# Minibinder variants against a MoaD/ThiS family protein

The target was a MoaD/ThiS family protein from a Desulfurococcaceae archaeon.

Target sequence: MVRVIYAGALRELAGVAEDVLRLPGGEVGLGELLRRLVVLRPGLALAERVSPMIWVFVNGRQVLPTDSVRVRDGDTVLLMPPLYEGG

Starting binder: PTEEETIARVAETMARQLAAMRREARRLPPGSPGRRVLLRRIRRQRRASRRFLEEFGMRSLARRLFGD

Predicted structure:
Amino acid sequence: MVRVIYAGALRELAGVAEDVLRLPGGEVGLGELLRRLVVLRPGLALAERVSPMIWVFVNGRQVLPTDSVRVRDGDTVLLMPPLYEGG
Amino acid sequence: PTEEETIARVAETMARQLAAMRREARRLPPGSPGRRVLLRRIRRQRRASRRFLEEFGMRSLARRLFGD
Repeated sequence: MVRVIYAGALRELAGVAEDVLRLPGGEVGLGELLRRLVVLRPGLALAERVSPMIWVFVNGRQVLPTDSVRVRDGDTVLLMPPLYEGG
Repeated sequence: PTEEETIARVAETMARQLAAMRREARRLPPGSPGRRVLLRRIRRQRRASRRFLEEFGMRSLARRLFGD
């Protein structure tokens, strides 16, 4: 199981504060995980239109959404809009 | 790791990002447009980082890491 936490405006877009997902193979690529989240929570697709890059943290360490990172059972993924972008 | 531990680790990462941004701002010429833009981003990100922790009920940590 992987826990996904939505912060800031992403909570509104997702409609929930978090998701818990099964990983049938015990792991998944970060890009595939993010695609699955958009299918599960279609409102997240709007985040890509208004923010070119969301911030992604795996177990508290920031990664790029395009990184070839694997997400495994027991991981916690946190998603938020970029905090440093001007207004 | 627990949800609280993960959120605290994220906050520590954001605090390190702010520290790095402050160091970069100090390297820019005083009064320059670039320095002013970066200082505004620093203030905005500090406030947003504080709100992030408060959203998860971590007010003491929010004040410690991102207080005025």

Nothing was measured in the lab: every structure and every effect on binding was a computed prediction.

## E3K

Glu3, in the binder's first helix, rested against the target's Ile5, close to the like-charged Glu18. With E3K, the binder was predicted to hold the target more firmly, and this variant became the incumbent. Lys3 kept the Ile5 contact and formed a salt bridge with Glu18, although binder Phe56 lost touch with target Arg11. Turning repulsion into attraction probably explained the gain.

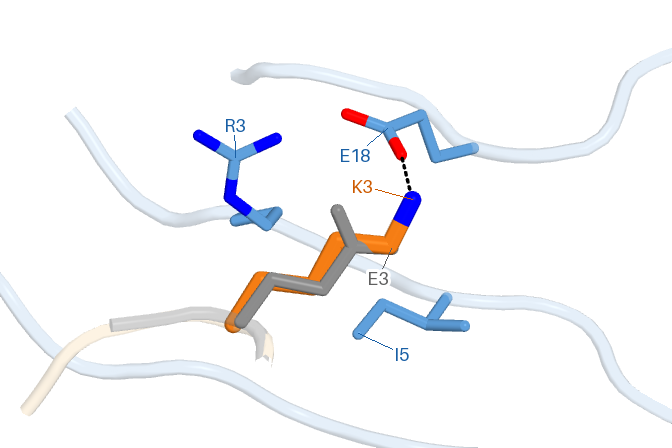
E3K, with the old side chain in gray, the new one in orange and target Arg3, Ile5 and Glu18 in blue. In every panel, a dashed line is a polar contact in that particular model; only those that persist from model to model count as bonds in the text.

## V10N

Val10, in the first helix, sat against the target's Phe57 and Gly60. On this prediction, V10N would make binding far weaker, and it was dropped. The variant could not be placed reliably on the target. A polar amide was probably ill suited to covering an aromatic surface.

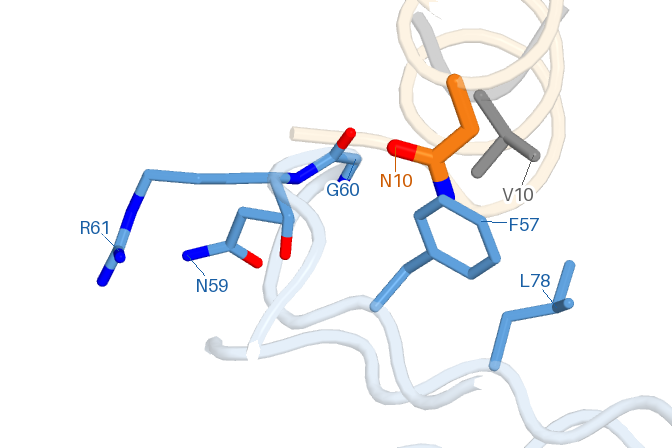
V10N laid onto the incumbent's pose, near target Phe57, Gly60 and Leu78.

## Q45Y+R51Q

In the second helix, Gln45 grazed target Trp55, Leu83 and Tyr84, and Arg51 grazed target Gly87. The variant was predicted to bind less strongly than the incumbent and was set aside. Tyr45 settled against Trp55 and Leu83, but Gln51 had no lasting contact, and binder Gln17 lost its hydrogen bond to target Gln62. That loss may have outweighed the added packing.

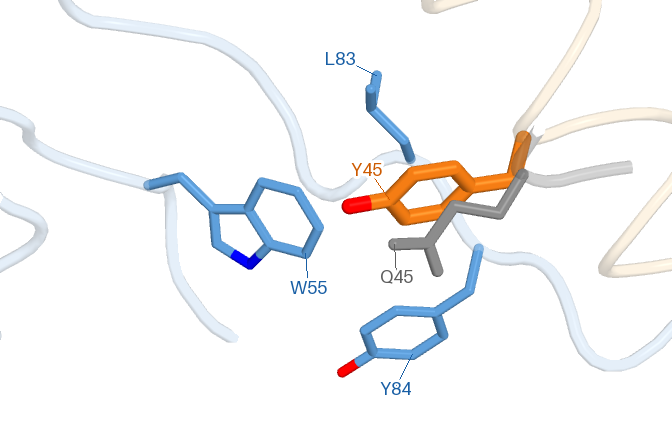
Q45Y beside target Trp55, Leu83 and Tyr84.

## R9K+F52S

Binder Arg9 hydrogen-bonded to the backbone of target Asn59 and touched Gly60, while Phe52, in the second helix, covered target Ala7, Leu78 and Met80. With R9K+F52S, the modelled binder held the target far less firmly, and the incumbent stayed. No dependable binding arrangement emerged. Stripping the ring from a hydrophobic patch was a likely cause, though neither change was tested alone.

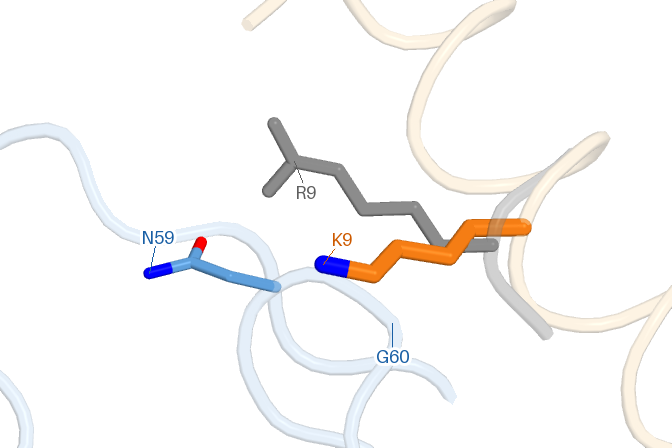
R9K near target Asn59 and Gly60.

## T6Y

Thr6, in the first helix, lay against target Asn59 and Thr76. As computed, T6Y would make binding far weaker, so it was rejected. Tyr6 made backbone hydrogen bonds around target Asn59 and Thr76, but binder Pro1 left Asn59, and binder Lys3 left target Ile5 and neared the positive target Arg3. The bulky ring may have displaced the start of the helix.

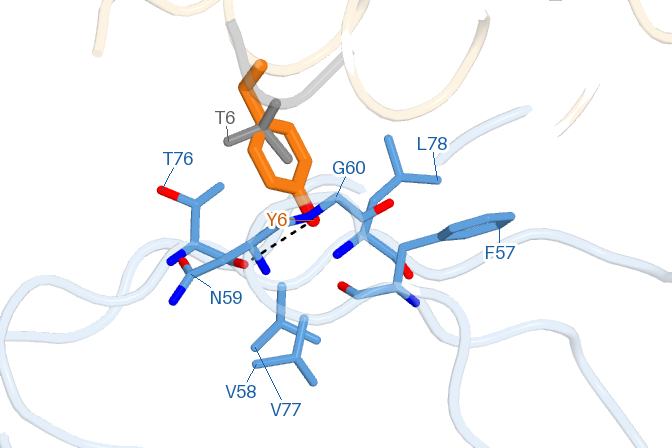
T6Y among target Phe57, Asn59, Gly60, Thr76 and Leu78.

## R9Q+Q45I

Binder Arg9 contacted target Asn59 and Gly60, and binder Gln45 skimmed target Trp55, Leu83 and Tyr84. The variant was expected to bind far less strongly than the incumbent and was discarded. Ile45 leaned on Tyr84, but Gln9 hardly reached the target. Binder Thr13 and Met14 also lost their packing on target Phe57 and Met80, respectively, suggesting a loosened first helix.

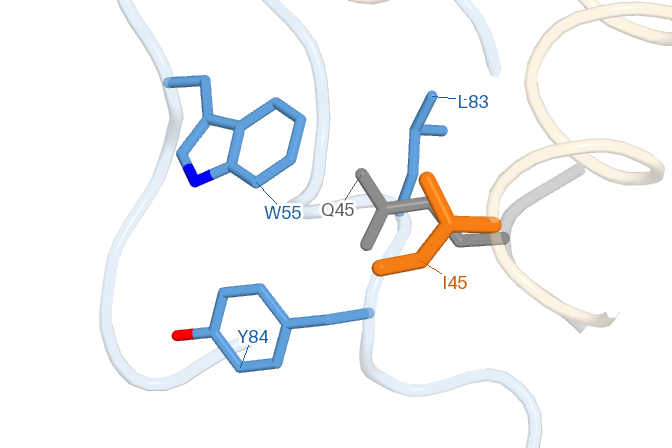
Q45I with target Trp55, Leu83 and Tyr84.

## M14L+A48G

Met14, in the first helix, touched target Met80 and Leu83, and Ala48, in the second, also touched Leu83. With M14L+A48G, the binder held the target far more firmly in the prediction, and both changes joined E3K in the incumbent.

Leu14 packed against target Trp55 and Leu83, while Gly48 only brushed Leu83. Binder Arg41 and Arg44 gained contact with target Tyr84, and binder Gln45 with Trp55, though binder Arg9 eased off target Gly60. Branched leucine may have fitted better, or losing a methyl group may have let the second helix settle closer; the two effects were not separated.

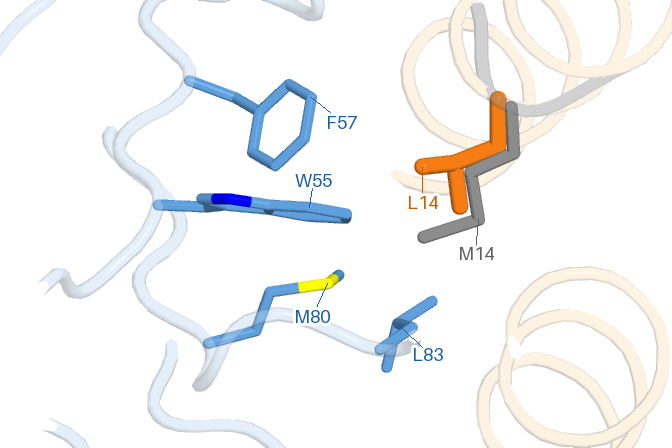
M14L among target Trp55, Phe57, Met80 and Leu83.

## T13V+V37E

Binder Thr13 touched target Phe57 and hydrogen-bonded to the Gly60 backbone, whereas binder Val37 had no stable contact. On this prediction, T13V+V37E would leave binding about the same, so the incumbent stayed. Val13 kept the packing without the hydrogen bond, and Glu37 remained off the interface. That bond was apparently dispensable, or offset by new packing from binder Arg9 and Gln45.

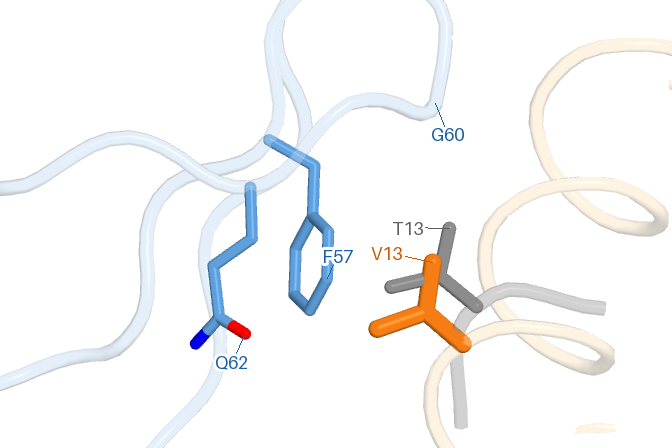
T13V beside target Phe57, Gly60 and Gln62.

## L14T+Q17T

Binder Leu14 rested on target Trp55 and Leu83, and binder Gln17 hydrogen-bonded to target Gln62. The variant was predicted to bind far less strongly than the incumbent and was dropped. Its position on the target was uncertain. Threonine was plausibly too short to replace either leucine's hydrophobic bulk or glutamine's reach.

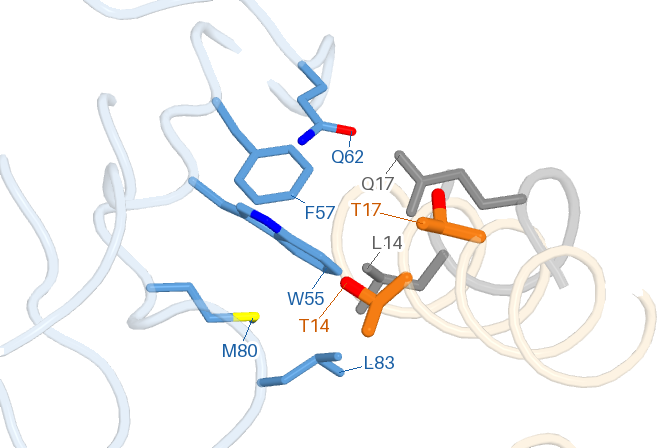
L14T+Q17T near target Trp55, Gln62 and Leu83.

## R41Y+Q45M

Binder Arg41 and Gln45 both touched target Tyr84, and Gln45 also met target Trp55. With R41Y+Q45M, the modelled binder held the target far less firmly, and neither change was kept. Tyr41 still touched Tyr84, but Met45 retained only Trp55. This modest difference did not explain so large a drop.

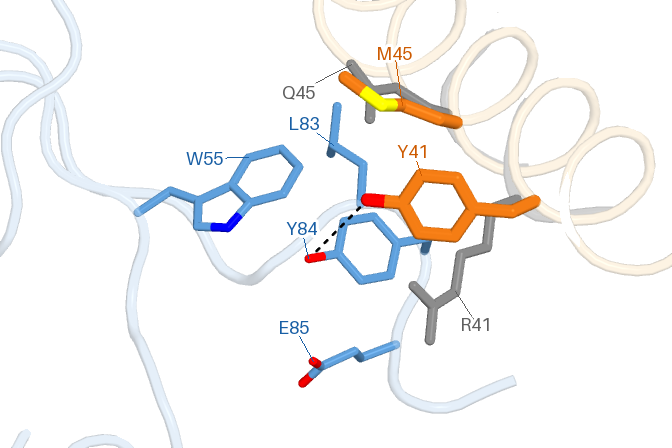
R41Y+Q45M with target Trp55, Leu83 and Tyr84.

## R9S+S49R

Binder Arg9 now only grazed target Asn59 and Gly60, and binder Ser49 grazed target Leu83. As computed, R9S+S49R would make binding far weaker, and the pair was rejected. Ser9 remained marginal, while Arg49 reached target Trp55. Binder Leu14 shifted from Leu83 to target Phe57, and binder Pro1 and Thr13 lost packing. The long arginine may have crowded the middle of the interface.

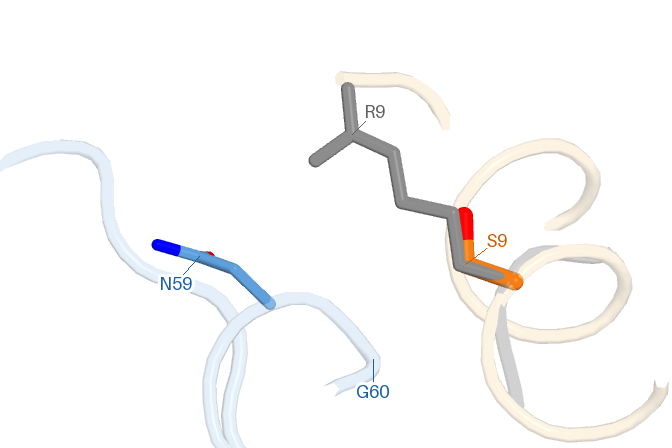
R9S near target Asn59 and Gly60.

## F52L+F56E

Binder Phe52 covered target Ala7, Leu78 and Met80, and binder Phe56 covered target Ile5 and Ala7. The variant was expected to bind far less strongly than the incumbent and was discarded. Leu52 scarcely reached its patch. Glu56 formed a salt bridge with target Arg11, but binder Glu55 lost its own bridge to Arg11 and its hydrogen bond to target Gly8. An exchanged salt bridge probably could not repay the loss of two rings.

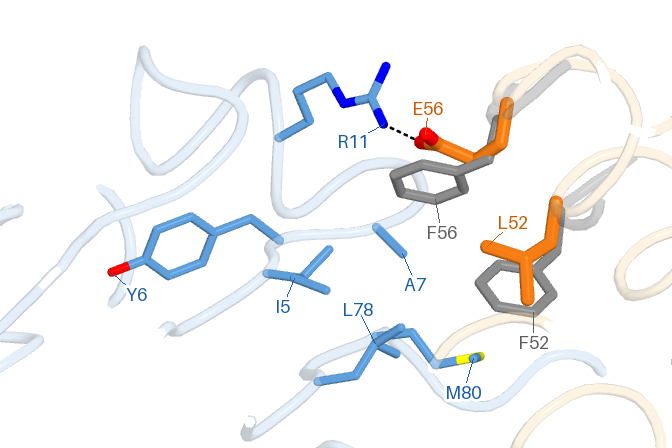
F52L+F56E with target Ile5, Ala7, Arg11, Leu78 and Met80.

## F52P

Binder Phe52 met target Ala7, Leu78 and Met80 from within the second helix. With F52P, the binder was predicted to hold the target far less firmly, and the incumbent stayed. Pro52 made no lasting contact, and binder Glu55 lost its hydrogen bond to target Gly8. Proline likely left the patch uncovered and may also have distorted the helix.

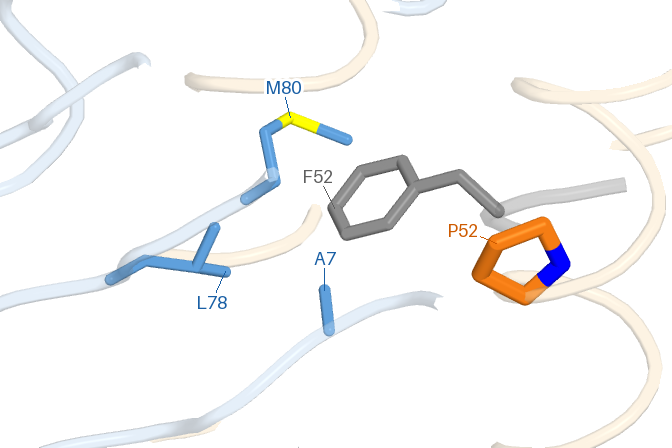
F52P near target Ala7, Leu78 and Met80.

## R44F+F56I

Binder Arg44 lay against target Tyr84, and binder Phe56 against target Ile5 and Ala7. On this prediction, R44F+F56I would make binding weaker, so it was set aside. Phe44 touched target Tyr84 and Glu85, but Ile56 had no steady partner, and binder Glu55 let go of target Gly8 and Arg11. Isoleucine may have been too short to anchor that end of the helix.

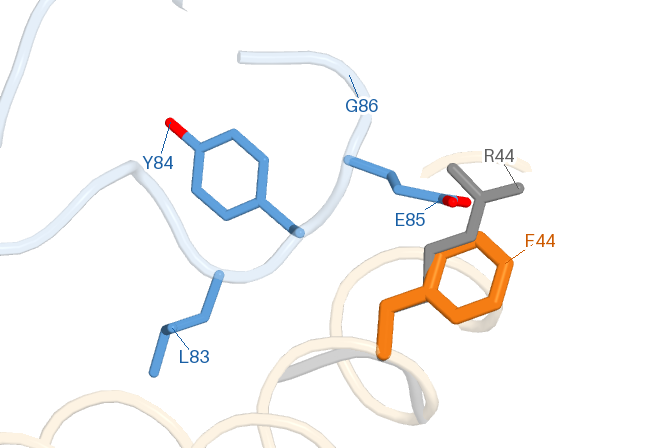
R44F beside target Tyr84 and Glu85.

## G48I+F56W

Binder Gly48 brushed target Leu83, while binder Phe56 sat on target Ile5 and Ala7. The variant was computed to bind far less strongly than the incumbent and was dropped. Ile48 packed against Leu83, and Trp56 kept only Ile5. Binder Arg44, Gln45 and Glu55 lost contacts with target Tyr84, Trp55 and Gly8, respectively, suggesting that the added bulk had shifted the second helix.

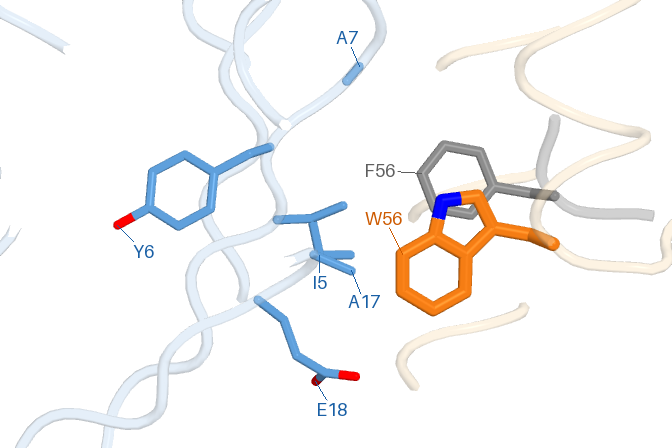
F56W near target Ile5, Ala7 and Glu18.

## R41L+Q45T

Binder Arg41 touched target Tyr84, and binder Gln45 spanned target Trp55 and Tyr84. With R41L+Q45T, the modelled binder held the target far less firmly, and neither change was kept. Leu41 still met Tyr84, but Thr45 only skimmed target Leu83 and Tyr84. Lost reach toward Trp55 may have contributed.

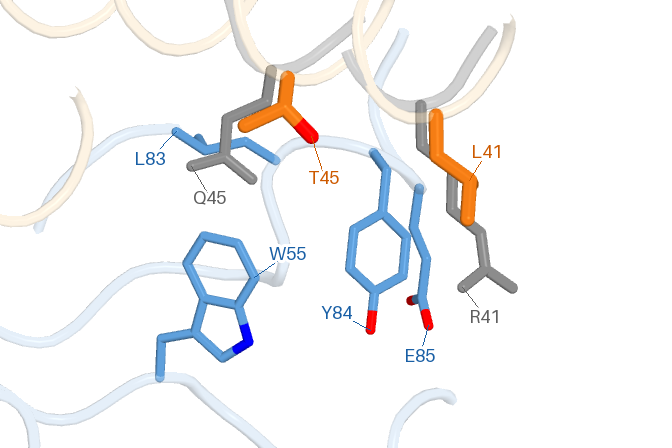
R41L+Q45T with target Trp55, Leu83 and Tyr84.

## L14F+R41N

Binder Leu14 contacted target Trp55 and Leu83, and binder Arg41 contacted target Tyr84. As predicted, L14F+R41N would make binding weaker, and the incumbent stayed. Phe14 added contacts with target Phe57 and Met80, but Asn41 had no stable contact, and binder Thr13 and Gln45 came off Phe57 and Trp55, respectively. The ring may have displaced its neighbours, or the lost Tyr84 contact may have mattered more.

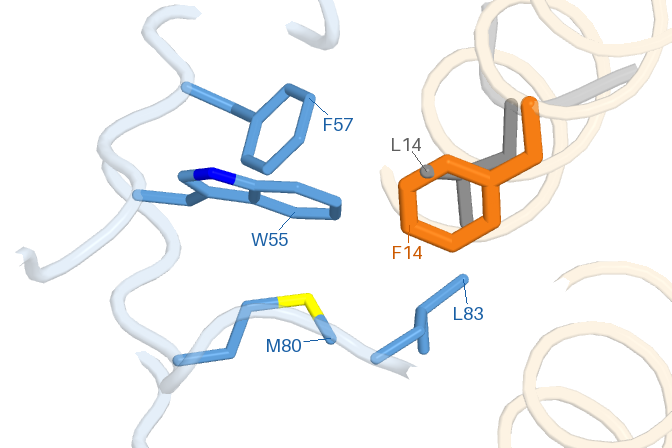
L14F among target Trp55, Phe57, Met80 and Leu83.

## R44D+F52Y

Binder Arg44 rested on target Tyr84, and binder Phe52 on target Ala7, Leu78 and Met80. The variant was predicted to bind more strongly than the incumbent and replaced it. Both new residues kept those contacts, and binder Leu14 gained target Phe57 and Met80. Binder Thr13 and Glu55 lost their packing on target Phe57 and Arg11, respectively. Tyrosine preserved the aromatic cover, and aspartate may have eased repulsion within an arginine-rich helix, but neither could be credited alone.

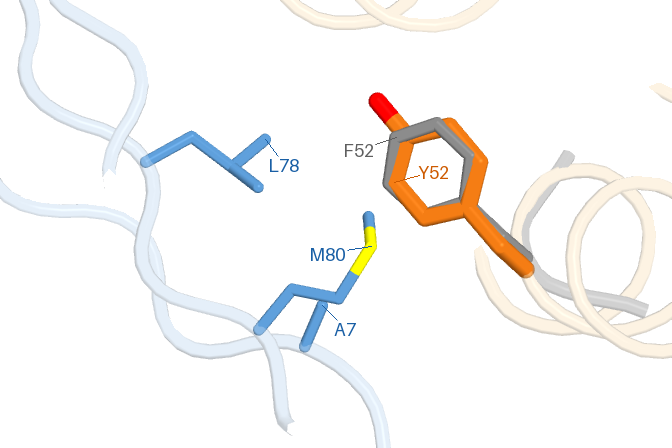
F52Y beside target Ala7, Leu78 and Met80.

## L14K

Binder Leu14 now nestled among target Trp55, Phe57, Met80 and Leu83. With L14K, the binder held the target far less firmly in the prediction, and the change was rejected. No trustworthy placement was found, probably because burying a charge in this hydrophobic cluster was too costly.

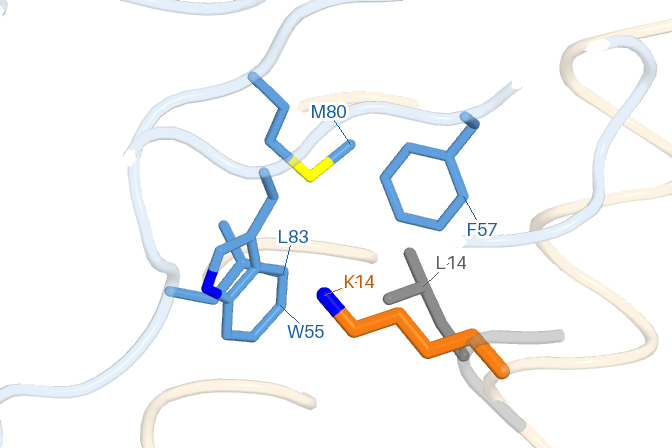
L14K laid onto the incumbent's pose, among target Trp55, Phe57, Met80 and Leu83.

## The final design: E3K+M14L+R44D+A48G+F52Y

The best design overall had a confidently modelled interface and was predicted to bind far more strongly than the starting binder.

Final binder: PTKEETIARVAETLARQLAAMRREARRLPPGSPGRRVLLRRIRDQRRGSRRYLEEFGMRSLARRLFGD

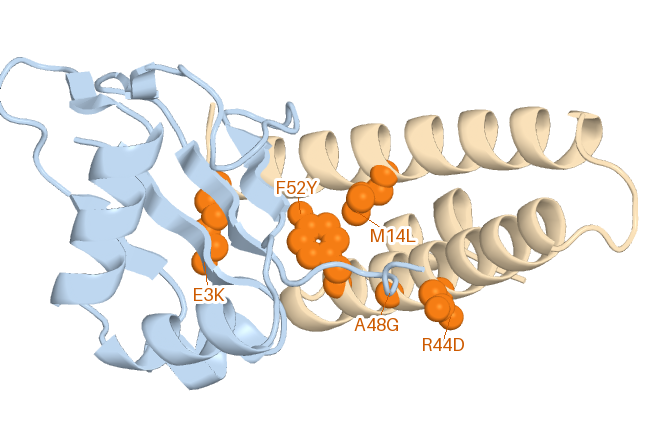
The final complex, with the target in pale blue, the binder in pale orange and the changed side chains as orange spheres.

## What the target wanted from a binder

The predictions favored a hydrophobic core supplied by both binder helices. In the first, nonpolar Val10 covered target Phe57 and Leu78, and medium-sized Leu14 met target Trp55, Phe57, Met80 and Leu83. In the second, tyrosine or phenylalanine at position 52 covered target Ala7, Leu78 and Met80, and Phe56 covered target Ile5 and Ala7.

Around that core, they favored a positive charge at binder position 3, facing target Glu18, and small residues at positions 6 and 48. The best binder also kept Gln17 bonded to target Gln62, and its Arg41 and Gln45 against target Tyr84. Every replacement of those three fared worse, though always alongside another change.

The clearest things to avoid were a polar amide at binder position 10, a charge at 14, a large ring at 6 and proline at 52. Paired changes also argued against losing the ring at 52 or 56. Extra contacts from a bigger side chain often came with losses elsewhere and weaker predicted binding.